# Mutating a minibinder against a DUF1642 protein

The target is a DUF1642 domain-containing protein from Bacilli.

Target sequence: MNKEMISEELLKDYYEIFSDSAKIKDFSSYYKALVQIIKKYPLEFNNEVRDEWGLNELIIIDENEYIVDKPDLCLSMERKRLVRKYEDIDTLAMAIRDTLWDMVTIYSGKNCPLTPNDELRYIKIVYKDSSNKILLECAECGWTEDIDGDEYTGPIGKVFPVREGEVEKYIK

Starting binder sequence: MLSRLRENAKPITEAADKALEETGNAYNALKGMAKVLLSLAKDEEDYEYALSLIKEFREKNGSSFNKAQ

Modelled complex:
Amino acid sequence: MNKEMISEELLKDYYEIFSDSAKIKDFSSYYKALVQIIKKYPLEFNNEVRDEWGLNELIIIDENEYIVDKPDLCLSMERKRLVRKYEDIDTLAMAIRDTLWDMVTIYSGKNCPLTPNDELRYIKIVYKDSSNKILLECAECGWTEDIDGDEYTGPIGKVFPVREGEVEKYIK
Amino acid sequence: MLSRLRENAKPITEAADKALEETGNAYNALKGMAKVLLSLAKDEEDYEYALSLIKEFREKNGSSFNKAQ
Repeated sequence: MNKEMISEELLKDYYEIFSDSAKIKDFSSYYKALVQIIKKYPLEFNNEVRDEWGLNELIIIDENEYIVDKPDLCLSMERKRLVRKYEDIDTLAMAIRDTLWDMVTIYSGKNCPLTPNDELRYIKIVYKDSSNKILLECAECGWTEDIDGDEYTGPIGKVFPVREGEVEKYIK
Repeated sequence: MLSRLRENAKPITEAADKALEETGNAYNALKGMAKVLLSLAKDEEDYEYALSLIKEFREKNGSSFNKAQ
């Protein structure tokens, strides 16, 4: 079902985000444009797709609390990931999900023990009983550890980006 | 003649697929696969191959990283 449902109108609007004439030059503007695409095409980005890819949590974020201008994050590399041929809505949703995460990710300064070129990021996992835990996670290889540096092997709840205020005491 | 990594890549990735199916925990499945693949990598060519398999698993199962268990 999801593999076949990208309209030409959606794709045209989507690719326009990355055109030279669009003049989008910063991550806040990209965030807004991507969120608008998701909201403008609710038949394609339907409830199943948004739930499957965790988009609902990403499109309601207060930009002032989450989006961090990062000198190390390369805007042109994010464009290269996003500007590709899409045959189905799931592949497009995954690319958007990953890009939105990059915009709100807070990195710990600690490198991954399995893939040392990768920096661990903070994630918040929320369990069914509404309790939560903050972990360090390697987005590339899946390494997870608690804030004390011990490998985490327990259950994973629903995964959310963290707010700056939630990890402020660990950064220092 | 194939390296240990290349000889064992398929059973390792299939075990990770099965672990994900059985547990629903994509993070532990990926991490377990990455540990084994990287332990078998003996040179830079092996390392890059292991990273490619890790990336392939992550992309194939990308939606599993969003769901509550």

All structures and binding effects described here are computed predictions, not laboratory measurements.

## Helix 2 and the loop before it

What happens with Y27->E and K35->Y? In the starting binder, Y27 rests against target E137, I156 and V159, while K35 touches target L114 and W143 and forms a salt bridge with E151.

Prediction: Computed binding drops sharply, and the mutant cannot be placed reliably. A glutamate may be repelled by target E137, and tyrosine cannot replace the salt bridge, so either mutation could be responsible. The starting binder remains the template, the best design so far on which each mutant is built.

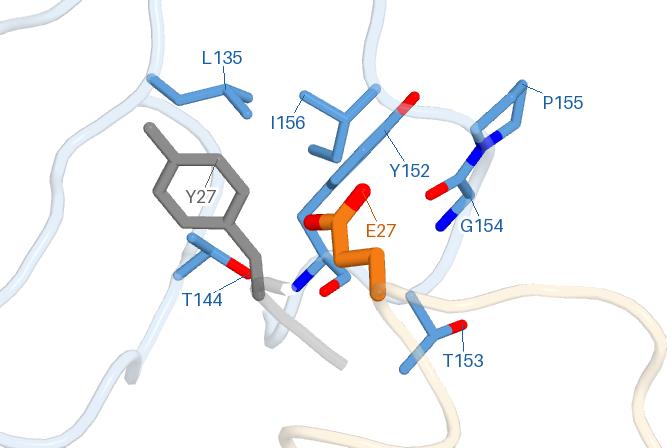
Y27->E is overlaid on the template's pose near target Y152, T153 and I156, with the old side chain gray, the new one orange and target residues blue. The close-ups each come from a single predicted structure, whose polar contacts are dashed; the description keeps to bonds found in a majority of the models.

How does L38->I fare, where the binder's leucine lies against target L114?

Prediction: Computed binding goes up, and this mutant becomes the template. I38 still meets target L114. Isoleucine branches closer to the backbone and may fit this hydrophobic spot better, though the contacts do not explain the gain.

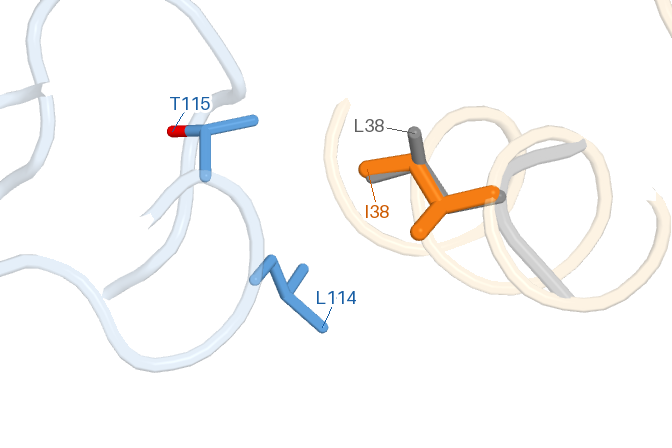
L38->I is shown beside target L114 and T115.

What do N25->D, Y27->R and E59->Q do together? Binder N25, in the loop, grazes target G154, P155 and I156; Y27 leans on target E137, I156 and V159; and E59, in helix 3, just reaches target M94.

Prediction: Computed binding goes down. D25 hydrogen-bonds to the target backbone at I156 and G157. R27 pairs with target E137, bonds to the G157 backbone and stays against I156 and V159, but approaches the positive R121. Binder Q59 has no lasting contact, and K35 loses target W143. Those losses or the charge repulsion may outweigh the new bonds.

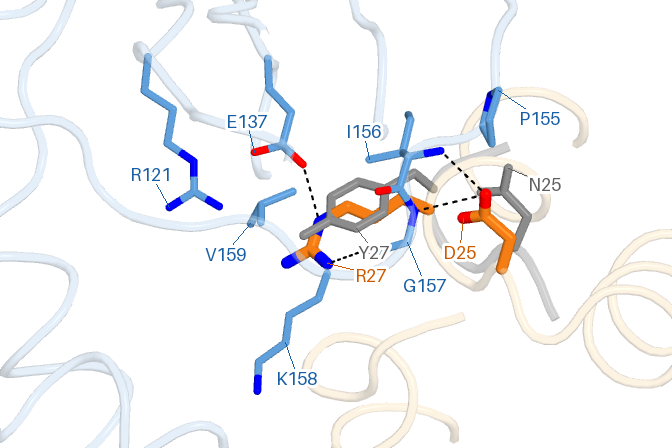
Y27->R and N25->D appear with target R121, E137, I156 and G157.

What is the effect of K31->M? This binder lysine lies along target G142 and W143, hydrogen-bonds to T144 and the Y152 backbone, and forms a salt bridge with E151.

Prediction: There is a large fall in computed binding, with no dependable pose. Methionine has a similar length but lacks the charged amino group, which suggests that the polar bonds at the lysine's tip anchor the binder.

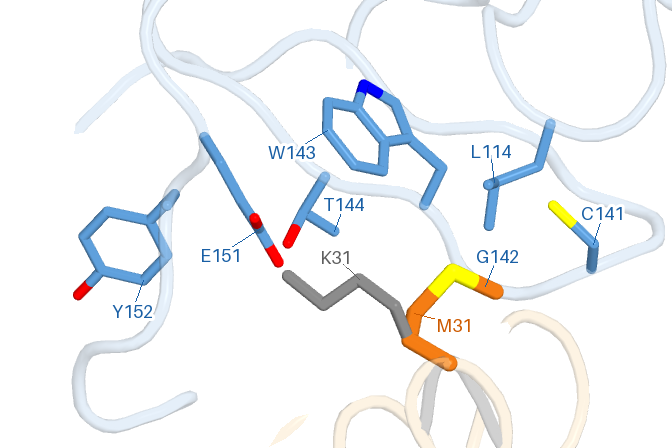
K31->M is overlaid on the template's pose near target W143, T144, E151 and Y152.

What about K31->L with A34->S and E59->R? Binder K31 bonds to target T144, E151 and Y152, A34 in the same helix touches target C141, and E59 brushes target M94.

Prediction: Computed binding goes far down, and the binder's position becomes uncertain. Leucine, like methionine, cannot make the lysine's polar bonds. That is probably enough to explain the fall, leaving the other mutations' effects unknown.

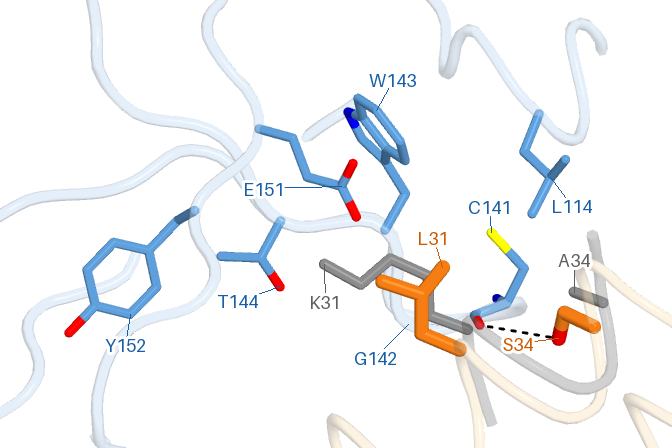
K31->L and A34->S are shown with target C141, W143 and E151.

## Helices 2 and 3 around target E137 to T144

What follows from R58->Y and S64->A, both in helix 3? Binder R58 touches target A139 and E140 and hydrogen-bonds to the A139 backbone, close to the like-charged R121. Binder S64 has no consistent partner.

Prediction: The pair sends computed binding steeply down, and no clear complex emerges. Losing the arginine's contacts is the likelier cause, although this mutant cannot separate the two changes.

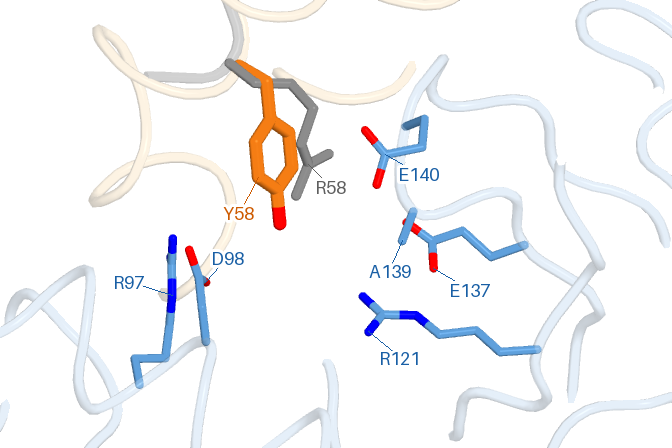
R58->Y is overlaid on the template's pose among target R97, D98, A139 and E140.

How does the template respond to L30->F, R58->L and Q69->I? Binder L30, in helix 2, sits against target C141 and G142, and R58 against A139 and E140. The binder's terminal Q69 skims target K128 and P155 to G157.

Prediction: Computed binding is much lower, without a trustworthy placement. Phenylalanine may crowd the target backbone, and leucine cannot supply the arginine's hydrogen bond, but the blame cannot be assigned to one mutation.

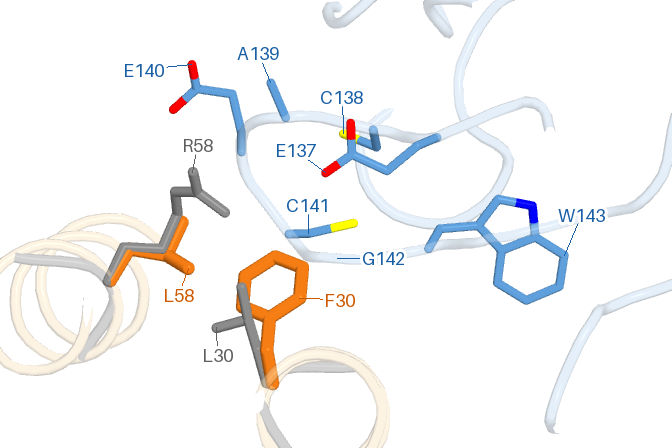
R58->L and L30->F are overlaid on the template's pose beside target E137 through W143.

What does Y27->R do alone, replacing the ring that lies against target E137, I156 and V159?

Prediction: Computed binding is about level, so the template keeps Y27. R27 touches target V159 and makes a salt bridge with E137, but sits near R121 and no longer rests on I156. The gains and costs plausibly cancel.

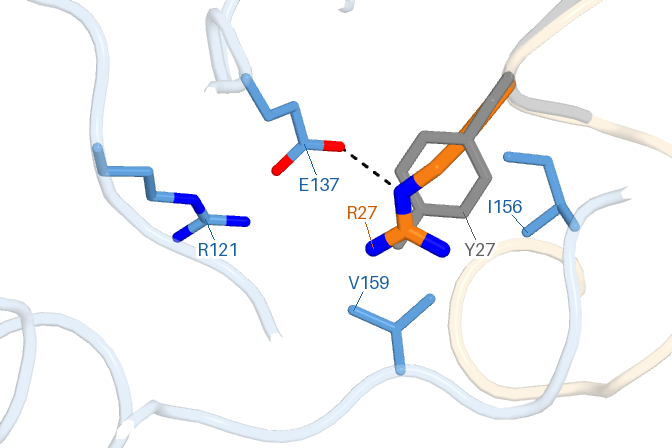
Y27->R is shown with target R121, E137, I156 and V159.

What comes of pairing K31->M with A68->P? Binder K31 bonds to target T144, E151 and Y152, while A68, in the binder's tail, lightly contacts target I156 to K158.

Prediction: Computed binding falls a long way, leaving the pose unresolved. K31->M does this by itself, so little can be learned about the proline.

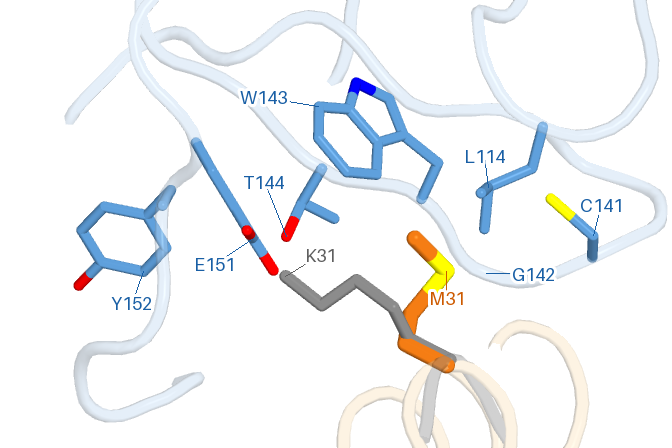
K31->M is overlaid on the template's pose beside target G142, T144 and E151.

And R58->Y by itself, replacing the arginine that meets target A139 and E140?

Prediction: Down goes computed binding, by a wide margin and with no reliable docking. S64->A is therefore not needed for the earlier loss. On this template, a rigid, neutral ring apparently cannot stand in for the flexible, positive arginine beside target E140.

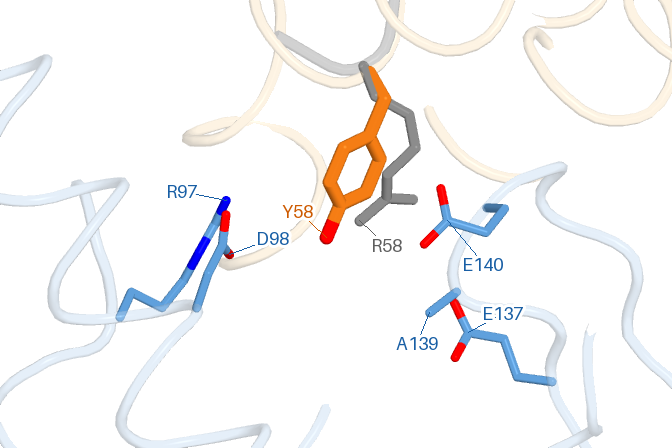
R58->Y is overlaid on the template's pose near target D98, E137 and E140.

Where do L30->K and K31->M lead? Binder L30 covers target C141 and G142, and neighbouring K31 reaches target T144, E151 and Y152.

Prediction: Computed binding declines heavily, and the mutant finds no settled position. A lysine next door evidently does not make up for losing K31, and its own effect is masked.

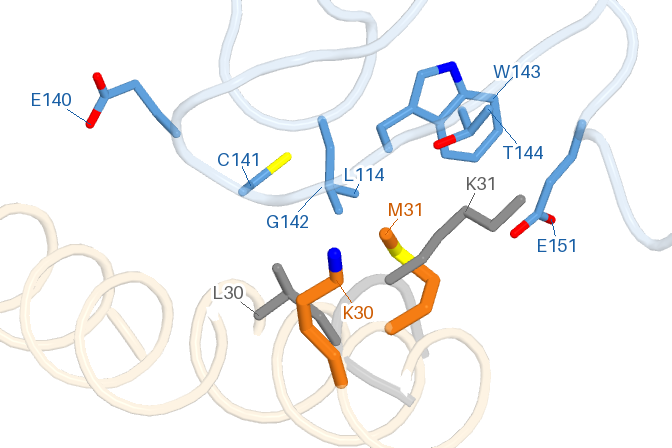
K31->M and L30->K appear with target C141, G142, T144 and E151.

## The loops and the helical face

What is the result of N25->D with A68->P? Both binder residues lie in loops and make only glancing contact, N25 with target G154 to I156 and A68 with target I156 to K158.

Prediction: A steep drop in computed binding follows, with no convincing pose. Such light contacts do not explain it. Proline may restrict the tail's backbone unfavorably, but neither mutation is tested alone.

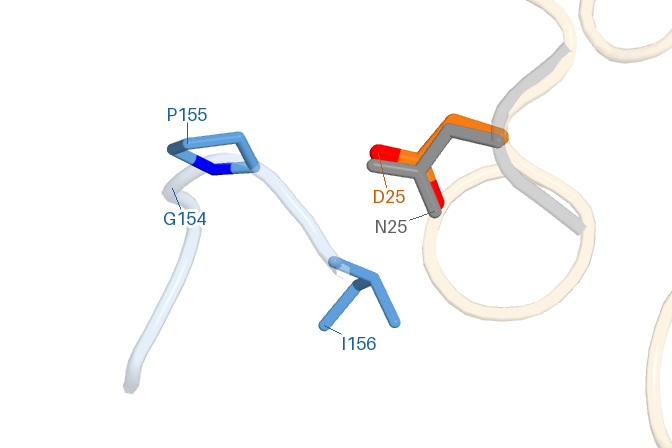
N25->D is overlaid on the template's pose next to target G154, P155 and I156.

What does K55->R change, at a helix 3 position with no persistent target contact?

Prediction: Computed binding holds roughly steady, and the mutation is not kept. R55 forms a salt bridge with target E140. Binder N25 and N28 gain contacts with target G154 and T153, respectively, while binder N66 loses target G54. The new charge pair may do little more than repay the cost of shedding water.

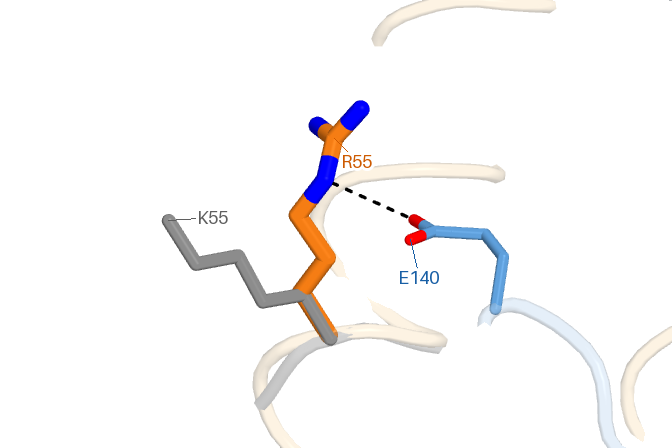
K55->R is shown with target E140.

How does L30->H turn out, given that the leucine rests on target C141 and G142?

Prediction: It takes computed binding far down, and the complex is no longer well defined. Histidine's flat, polar ring may fit poorly where a more flexible aliphatic chain lies close to the target backbone.

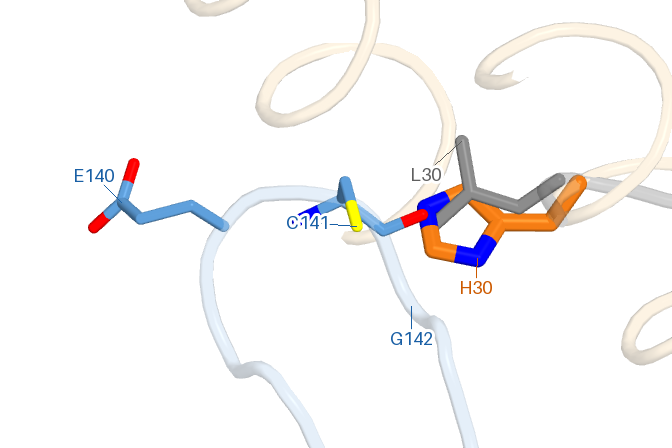
L30->H is shown beside target E140, C141 and G142.

What happens with K35->H, G62->W and S63->W? Binder K35 meets target L114, W143 and E151. In helix 3, the G62 backbone hydrogen-bonds to target R97, and S63 bonds to target E52 and touches W53.

Prediction: Computed binding goes down greatly, with no credible arrangement. Tryptophans may be too bulky where small residues let the helix approach closely, and mostly neutral histidine probably gives up the salt bridge to target E151. Any of these could contribute.

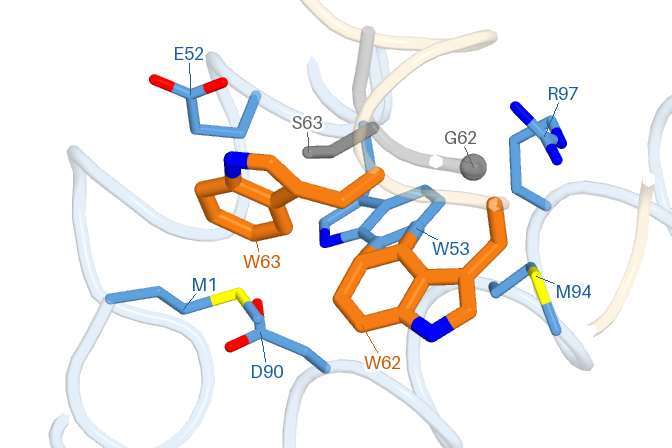
S63->W and G62->W appear with target E52, W53, M94 and R97.

## Around target C141

What do N25->D and Y27->R give alongside A34->S? Binder N25 grazes target G154 to I156, Y27 lies against target E137, I156 and V159, and A34 touches target C141.

Prediction: Computed binding goes up, and all three mutations enter the template. D25 hydrogen-bonds to the target backbone at I156 and G157. R27 pairs with target E137 and bonds to the G157 backbone, still near R121. S34 adds a hydrogen bond to the target's C141 backbone. Binder Y47 gains target T115, while K35 loses target W143 and I38 loses target L114.

The earlier mutant carrying D25 and R27 makes similar contacts at those positions yet does worse. The difference could come from the serine's bond, from keeping E59, or both.

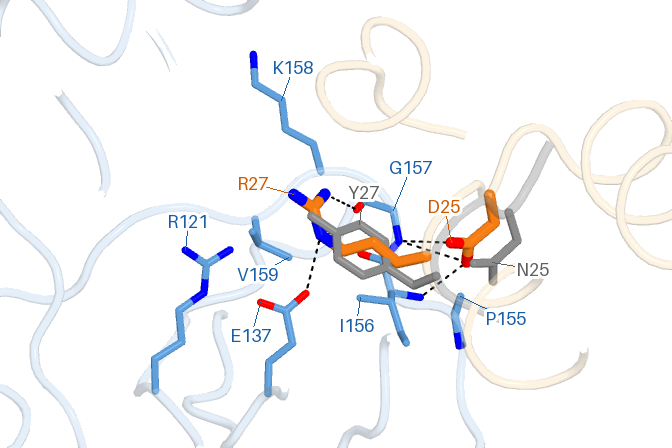
Y27->R and N25->D are shown among target R121, E137, I156, G157 and V159.

What does L30->K do together with R58->Y? In this template, binder L30 touches target C141 and G142, while R58 forms a salt bridge with target E140 and hydrogen-bonds to its backbone.

Prediction: Computed binding rises, and both mutations are kept. K30 stays against target C141 and hydrogen-bonds to the A139 backbone. Y58 lies against target M94 and D98 and hydrogen-bonds to R97 and D98. Since R58->Y alone is very damaging on the previous template, context matters. K30 may take over the arginine's role near target A139, freeing the tyrosine for another patch, though D25, R27 and S34 may also help.

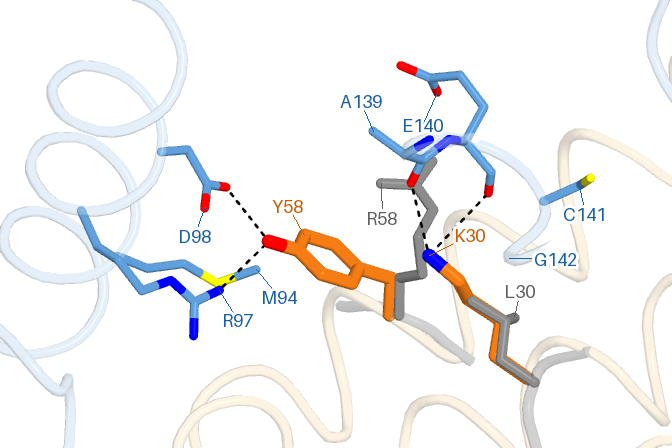
R58->Y and L30->K are shown with target M94, R97, D98, A139 and C141.

## The whole interface

This last mutant is the best design overall, with computed binding far above the start and a confidently predicted interface. It carries N25->D, Y27->R, L30->K, A34->S, L38->I and R58->Y.

Final binder sequence: MLSRLRENAKPITEAADKALEETGDARNAKKGMSKVLISLAKDEEDYEYALSLIKEFYEKNGSSFNKAQ

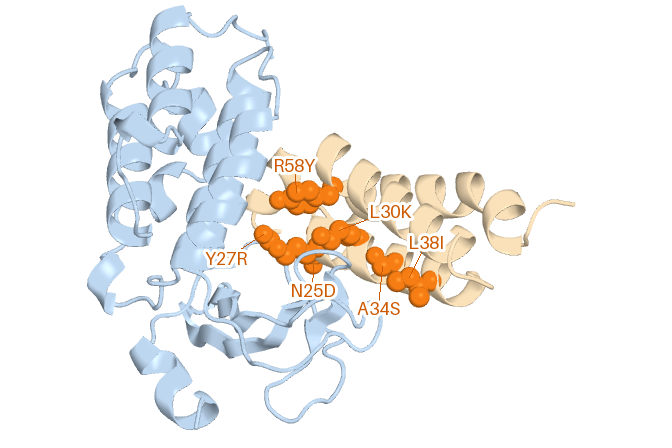
The final complex has the target in pale blue and the binder in pale orange, with side chains that differ from the start as orange spheres.

What does this target want from a binder? The predictions favor a lysine at binder position 31, reaching target T144, E151 and Y152, and an isoleucine at 38 beside target L114. They also favor polar side chains that bond to the target's backbone: aspartate at 25 and arginine at 27 near target I156 and G157, serine at 34 on target C141, and lysine at 30 on target A139, accompanied by tyrosine at 58 against target M94, R97 and D98. These gains appear in combinations and are best carried over as groups.

The best design also retains K35 opposite target E151, the small G62 and S63 against target R97, E52 and W53, and N66 and K67 on the same patch, although none is tested singly.

The predictions argue against hydrophobic replacements for K31, histidine at 30, and replacing R58 without support elsewhere. With less certainty, because the mutations come in groups, they disfavor an acid at 27, rings at 30 or 35, bulk at 62 and 63, and proline at 68.